Designing a minibinder against ParE

The target was the bacterial plasmid stabilization system protein ParE.

Target sequence: MTCEVRLRPEAEQDLADAAAWYEEQRQGLGHKFLDEVTTTLSNIAETPLAYPNVHRGTRRAVIRRFPFGIYFQVKKATIIVVAVMHGSRNPHQWKSRT

Starting binder sequence: NKSEPLLRLESLLSDFFKKNDDDEKIAAVFDLLDEFFSEYGVAFNYAFSEDDEAEIFLFTKKLSEAELDAVIEEAYYELKEFLQ

Predicted structure:
């Protein structure tokens, strides 16, 4: 199965913000975060329906090594990334985008 | 200049990641710690080195250093029991 991955502008900003924050903690750590995101997005694109539906068609993939989740929807052959967010304790932040 | 409780929690988390590659377990561990620290008003984050050593980042406006150390120590035992 070949799925195109698209990030909403809000999800792109999520990535930029997180990467900048990690880079402030240690040089190069923001790049490691983005590398893990890229790996996770590749895995999502291979088997998007293997990820749990956590809210009304929005699925969550954990990012290994960083406490972030990628929140996405599958629409036909397209994966729409709606958020990349820390933890699970504040679902309103990404639910408002769905 | 990390406190002893923080070093113990980082070591436990590091050991978990060296032994586990199961996404469901990883998600459960980070959800456990995130929910736990959230109850104390502590922002929780972490990252791993190339050697799978954890670095934990904690931020609070409400707790003293001694109070934060006590919360970290409790988090350690919660995680340890969860991983049994």
């Amino acid at each position: 199965m070949t799925c195109e991955v698209r990030l909403r502008p809000e999800a792109e900003q999520d990535l930029a913000d997180a990467a900048a924050w990690y880079e402030e903690q240690r040089q190069g750590l923001g790049h490691k975060f983005l590398d893990e995101v890229t790996t996770t997005l590749s895995n999502i694109a291979e088997t998007p329906l293997a990820y749990p539906n956590v809210h009304r068609g929005t699925r969550r993939a954990v990012i290994r090594r960083f406490p972030f989740g990628i929140y996405f929807q599958v629409k036909k052959a397209t994966i729409i990334v709606v958020a990349v967010m820390h933890g699970s304790r504040n679902p309103h932040q990404w639910k408002s985008r769905t | 200049n990390k406190s002893e409780p923080l070093l113990r929690l980082e070591s436990l988390l590091s050991d978990f990641f060296k032994k586990n590659d199961d996404d469901e377990k990883i998600a459960a561990v980070f959800d456990l710690l995130d929910e736990f620290f959230s109850e104390y008003g502590v922002a929780f984050n972490y990252a791993f080195s190339e050697d799978d050593e954890a670095e934990i980042f904690l931020f609070t406006k409400k707790l003293s250093e001694a109070e934060l150390d006590a919360v970290i120590e409790e988090a350690y035992y919660e995680l340890k029991e969860f991983l049994q």

All structures and effects on binding described here were computed, not measured.

1. The binder was changed by S38→V, with no net effect on predicted binding. In the binder's second helix, serine only grazed target R89, and valine did the same, so the added nonpolar surface probably had little to rest against. The starting design remained the baseline.

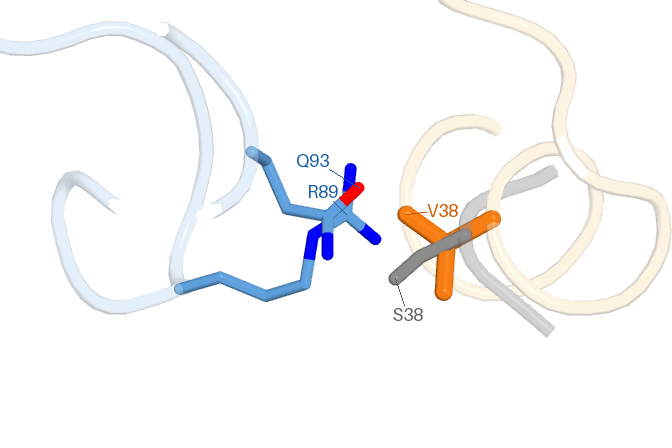
Binder edit S38→V near target R89 and Q93, with the old side chain gray, the new one orange and target residues blue. Dashes in these pictures mark polar contacts in a single prediction; the text follows the consensus of the predictions, so the two can differ.

2. The candidate carrying D31→H and F44→A behaved as a compromised binder in the prediction. In helix 2, D31 had formed a salt bridge with target R60 and a hydrogen bond with target S88. In strand 1, F44 had made a backbone hydrogen bond to target H86. The edited binder could not be placed reliably, and neither edit could be blamed alone. Both were dropped.

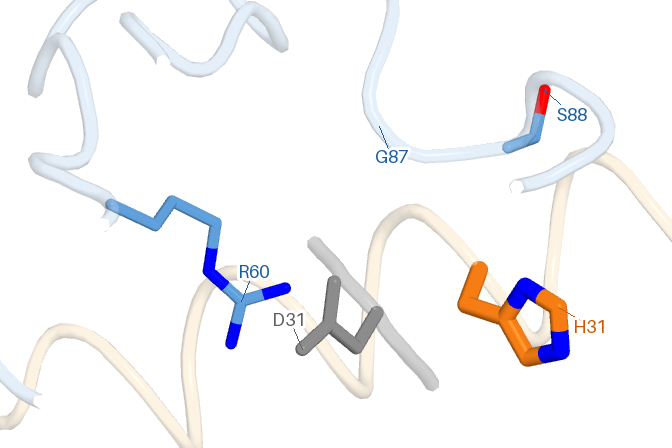
Binder edit D31→H beside target R60, G87 and S88.

3. For the E50→Y candidate, predicted affinity held steady. Glutamate in this binder loop had only brushed target K32, whereas tyrosine lay against it. The closer contact brought no evident benefit, and the baseline kept E50.

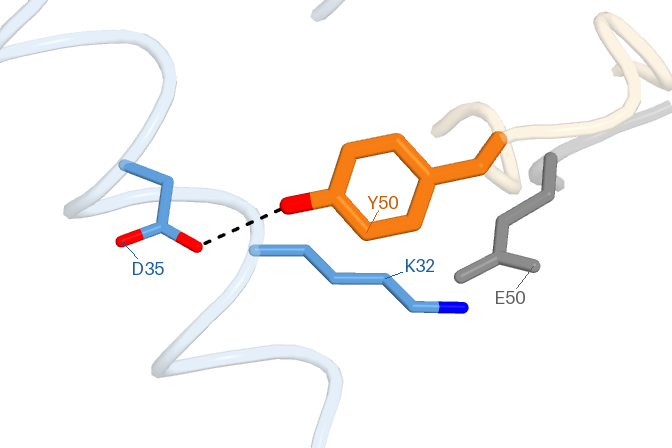
Binder edit E50→Y with target K32 and D35.

4. The binder was changed by D34→E, and predicted binding was impaired. The helix 2 aspartate had rested against target R89 and formed a salt bridge with it. Glutamate preserved the charge but added a methylene, so reach may have mattered, although no dependable arrangement of the complex emerged to show how. D34 stayed.

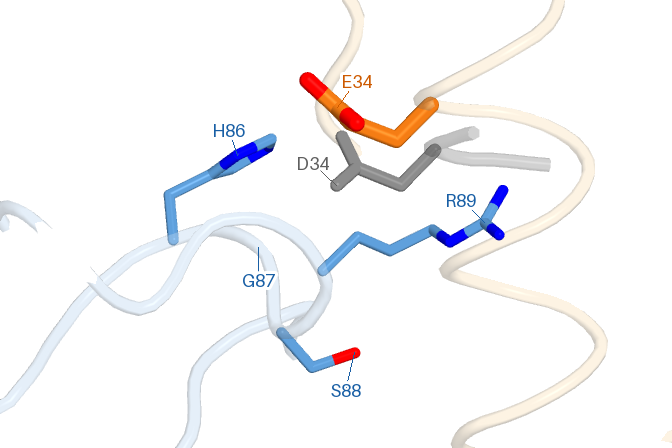
Binder edit D34→E alongside target H86, G87, S88 and R89.

5. The candidate with D21→L and D31→A was predicted to bind like the baseline. Binder loop position 21 went from a glancing contact with target R64 to a backbone hydrogen bond. Alanine at 31 gave up the salt bridge to target R60 and the hydrogen bond to target S88. Either those bonds were dispensable or the edits offset each other; neither edit was kept.

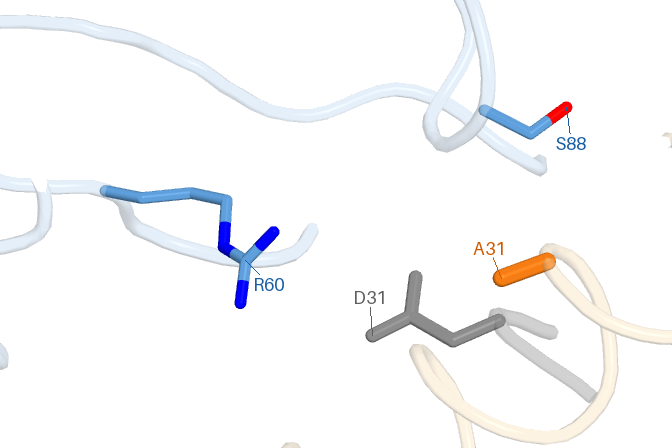
Binder edit D31→A near target R60 and S88.

6. For the F44→M candidate, computed affinity was about unchanged. The backbone hydrogen bond to target H86 survived, although binder A47 lost contact with target Y22. Methionine, also large and nonpolar, seemed an adequate substitute in strand 1, but the baseline retained phenylalanine.

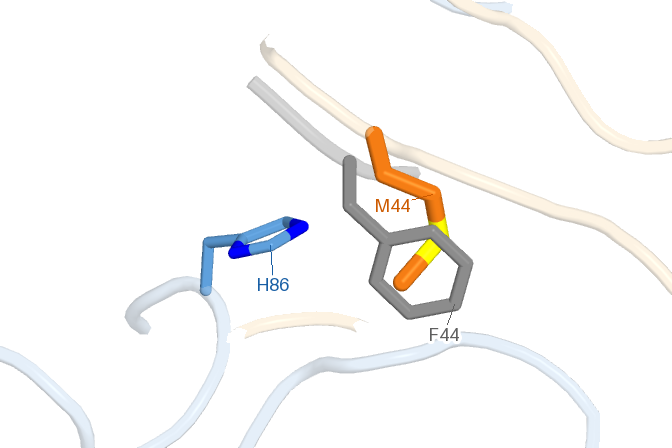
Binder edit F44→M beside target H86.

7. The binder was changed by F48→V and S49→D, and a large enhancement of predicted binding followed. In strand 1, F48 had leaned on target R65; valine kept that contact and added a backbone-to-backbone hydrogen bond. Position 49 went from skimming R65 to making a backbone hydrogen bond with it. Valine favors extended strands and aspartate complements arginine's charge, so either could have helped align this segment. The gain came despite losing the salt bridge from binder D31 to target R60 and the contact of binder A47 with target Y22. Both edits entered the baseline.

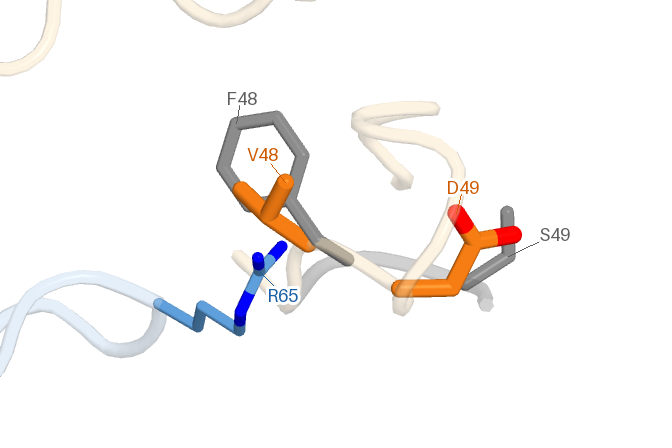
Binder edits F48→V and S49→D with target R65.

8. Candidate D31→N behaved in the prediction as an equal of the new baseline. Asparagine preserved aspartate's hydrogen bond to target S88, suggesting that this helix position did not need a negative charge. The edit was not carried forward.

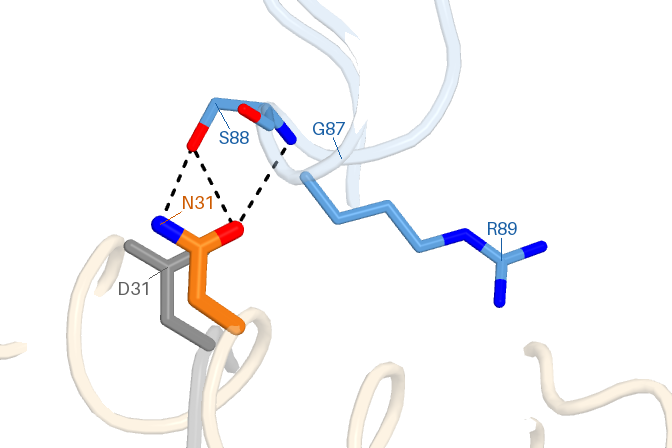
Binder edit D31→N near target G87, S88 and R89.

9. For the F44→H candidate, predicted affinity declined. The backbone hydrogen bond to target H86 persisted, and binder helix 2 gained contacts with target V62, R60 and S88, but binder F57 parted from target L29. Given that methionine had been tolerated, the more polar histidine may have seated the binder's strands less well. F44 stayed.

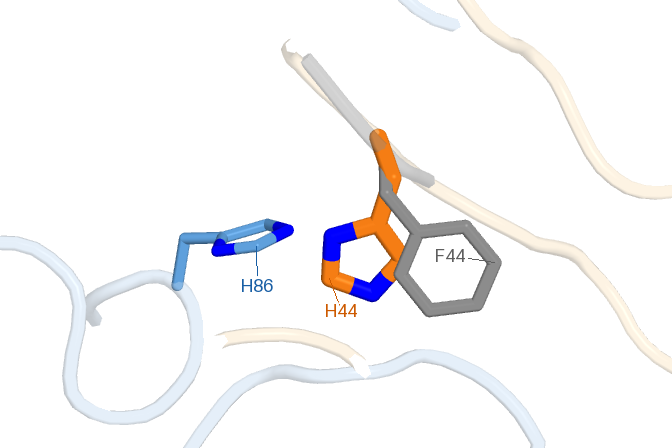
Binder edit F44→H next to target H86.

10. The binder was changed by F44→V and N45→I, and predicted binding was severely impaired. Position 44 kept its backbone bond to target H86. Its strand neighbor N45 had touched target W21 and hydrogen-bonded to target Y22 and H86; isoleucine contacted all three, plus target P67, without those bonds. Nonpolar contact may have been a poor exchange for polar pairing, though valine could also have contributed. Both edits were discarded.

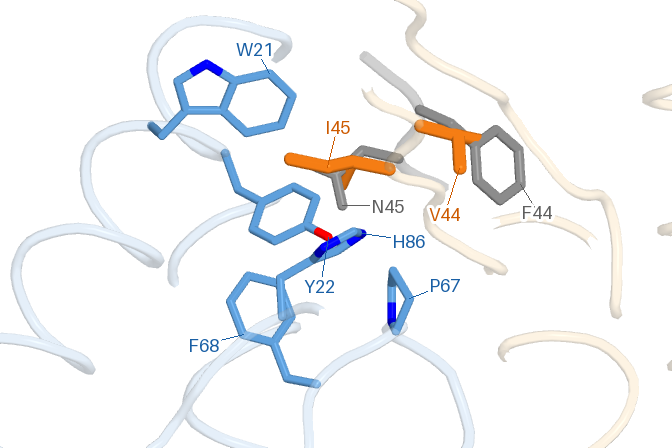
Binder edits N45→I and F44→V among target W21, Y22, P67, F68 and H86.

11. Candidate F30→Y was modelled as equivalent to the baseline. Phenylalanine in helix 2 had lain against target P67, H86 and G87, and tyrosine retained the contacts with P67 and G87. Adding a hydroxyl to the ring offered no apparent advantage, so the baseline stood.

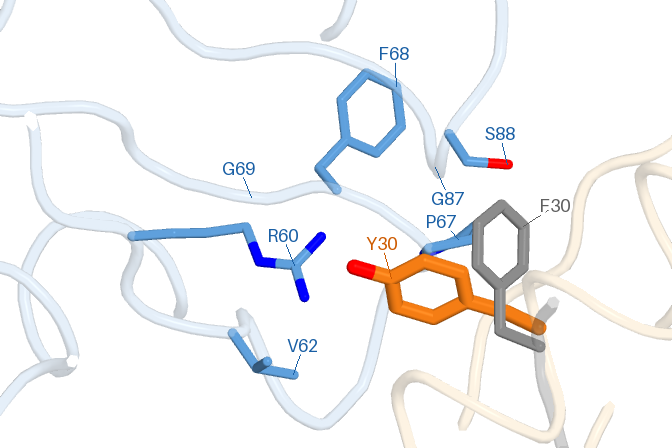
Binder edit F30→Y with target R60, V62, P67, F68, G69, G87 and S88.

12. For the A47→L candidate, predicted affinity fell sharply. Both side chains nestled against target L29 and F66 from strand 1, and binder N45 and V48 even gained contacts, so the contacts did not explain the loss. Possibly this nonpolar site had room for a methyl group but accepted leucine only with strain. Alanine was retained.

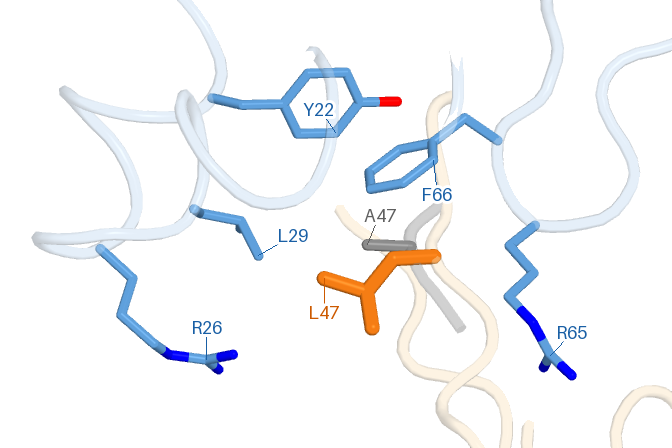
Binder edit A47→L among target Y22, R26, L29, R65 and F66.

13. The binder was changed by F30→S, and predicted binding was enhanced. The ring had contacted target P67, H86 and G87, whereas serine scarcely reached P67. A small polar side chain may have let helix 2 settle more comfortably against the target loop around G87, even with less contact of its own. This candidate became the baseline.

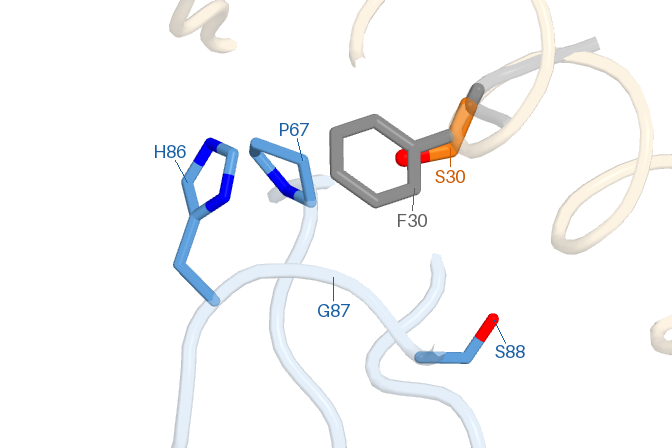
Binder edit F30→S near target P67, H86, G87 and S88.

14. The candidate with F17→D and E55→A behaved as a badly compromised binder in the prediction. F17, in helix 1, had made only marginal contact with target R64, while E55, in strand 2, had formed a salt bridge with target R26. No trustworthy placement was obtained afterward. Removing that charge pair could have hurt, as could putting a charge where phenylalanine may have supported the binder's fold. Neither edit was kept.

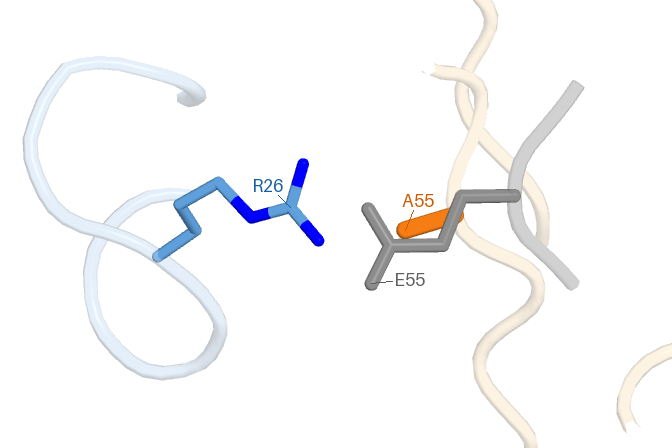
Binder edit E55→A beside target R26.

15. For the candidate combining D21→R and D31→A, expected affinity held steady. Binder position 21 remained at the fringe of target R64. D31 had hydrogen-bonded to target S88 and pressed against target R89, while alanine hardly met either, and binder E35 lost its salt bridge to R89. As in candidate 5, the bonds made by D31 appeared expendable. The baseline was unchanged.

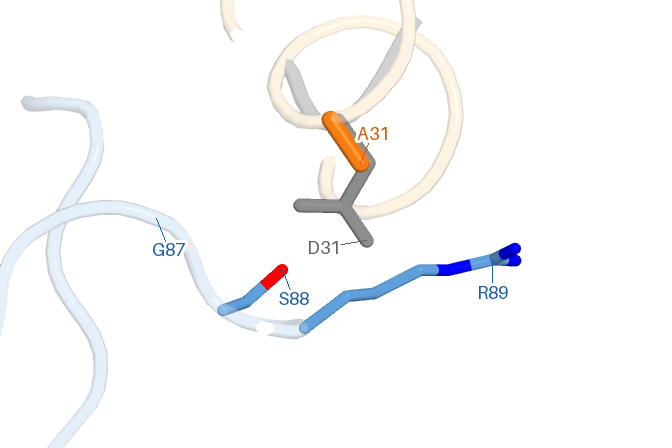
Binder edit D31→A with target G87, S88 and R89.

16. The binder was changed by N45→V, and a large impairment of predicted binding followed. Valine kept the contact with target W21 and added target Y22 and P67, but lost the hydrogen bond to target H86. Binder D34 also lost its contact with H86, and binder E35 its salt bridge to target R89. Echoing candidate 10, this single edit suggested that the site preferred a polar amide to a branched hydrocarbon. N45 stayed.

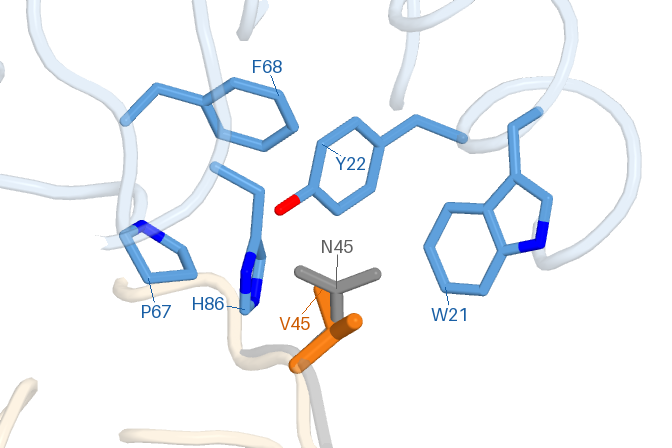
Binder edit N45→V among target W21, Y22, P67, F68 and H86.

17. The candidate with D49→F and E55→R was predicted to be a much weaker binder. Phenylalanine kept the backbone bond to target R65 and added contacts with target R26, L29 and K32. Arginine at 55 replaced the salt bridge to R26 with two positive charges close together, and several helix 2 contacts shifted. Repulsion was a plausible cause, although neither edit was tested alone. Both were dropped.

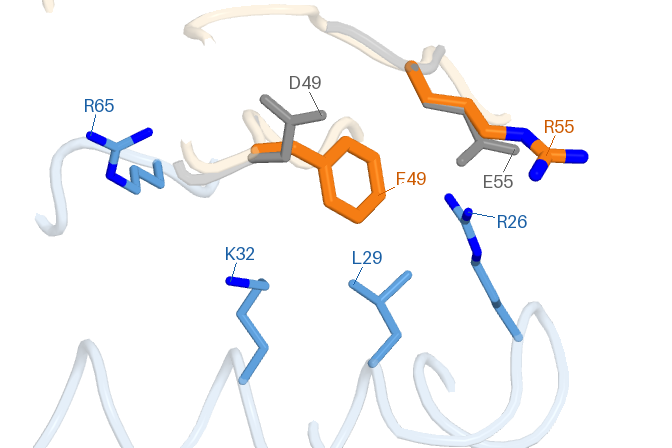
Binder edits D49→F and E55→R with target R26, L29, K32 and R65.

18. For the candidate with S30→N and D31→N, computed affinity stayed about level. Binder N30 met target P67 more fully than serine had, and binder I26 gained contact with target V62. Binder N31 stayed against target R89 but lacked aspartate's hydrogen bonds to target S88. Modest polar side chains seemed acceptable at both helix positions, and the baseline was retained.

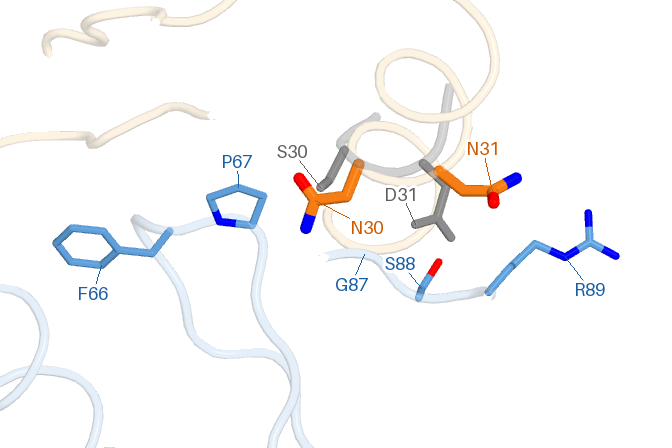
Binder edits D31→N and S30→N near target F66, P67, G87, S88 and R89.

The best design was candidate 13, which carried F30→S, F48→V and S49→D and was predicted to bind far better than the start.

Final binder sequence: NKSEPLLRLESLLSDFFKKNDDDEKIAAVSDLLDEFFSEYGVAFNYAVDEDDEAEIFLFTKKLSEAELDAVIEEAYYELKEFLQ

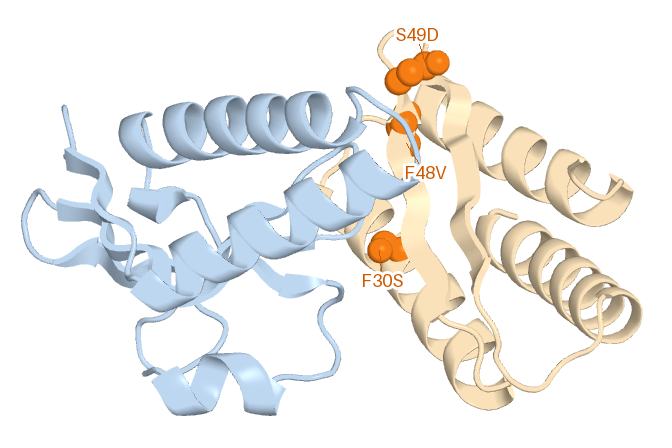
The final complex, with the target pale blue, the binder pale orange and the side chains that differ from the start as orange spheres.

The predictions favored an interface built around binder strand 1. They preferred a large nonpolar residue at 44, asparagine at 45 to hydrogen-bond with target H86, and a small alanine at 47 against target L29 and F66. Valine at 48 and aspartate at 49, tested only together, were favored beside target R65. In strand 2, an acidic residue at 55 appeared to suit target R26, though that evidence also came from paired edits. Binder Y46, F57 and F59 supplied aromatic contacts and binder D52 paired with target R65, but none of these was varied.

In binder helix 2, the predictions favored a small polar residue over an aromatic ring at 30 and aspartate over glutamate at 34, while position 31 tolerated asparagine and, in paired edits, alanine. They argued against histidine at 44, branched nonpolar residues at 45, extra bulk at 47 and, less certainly, a positive charge facing target R26.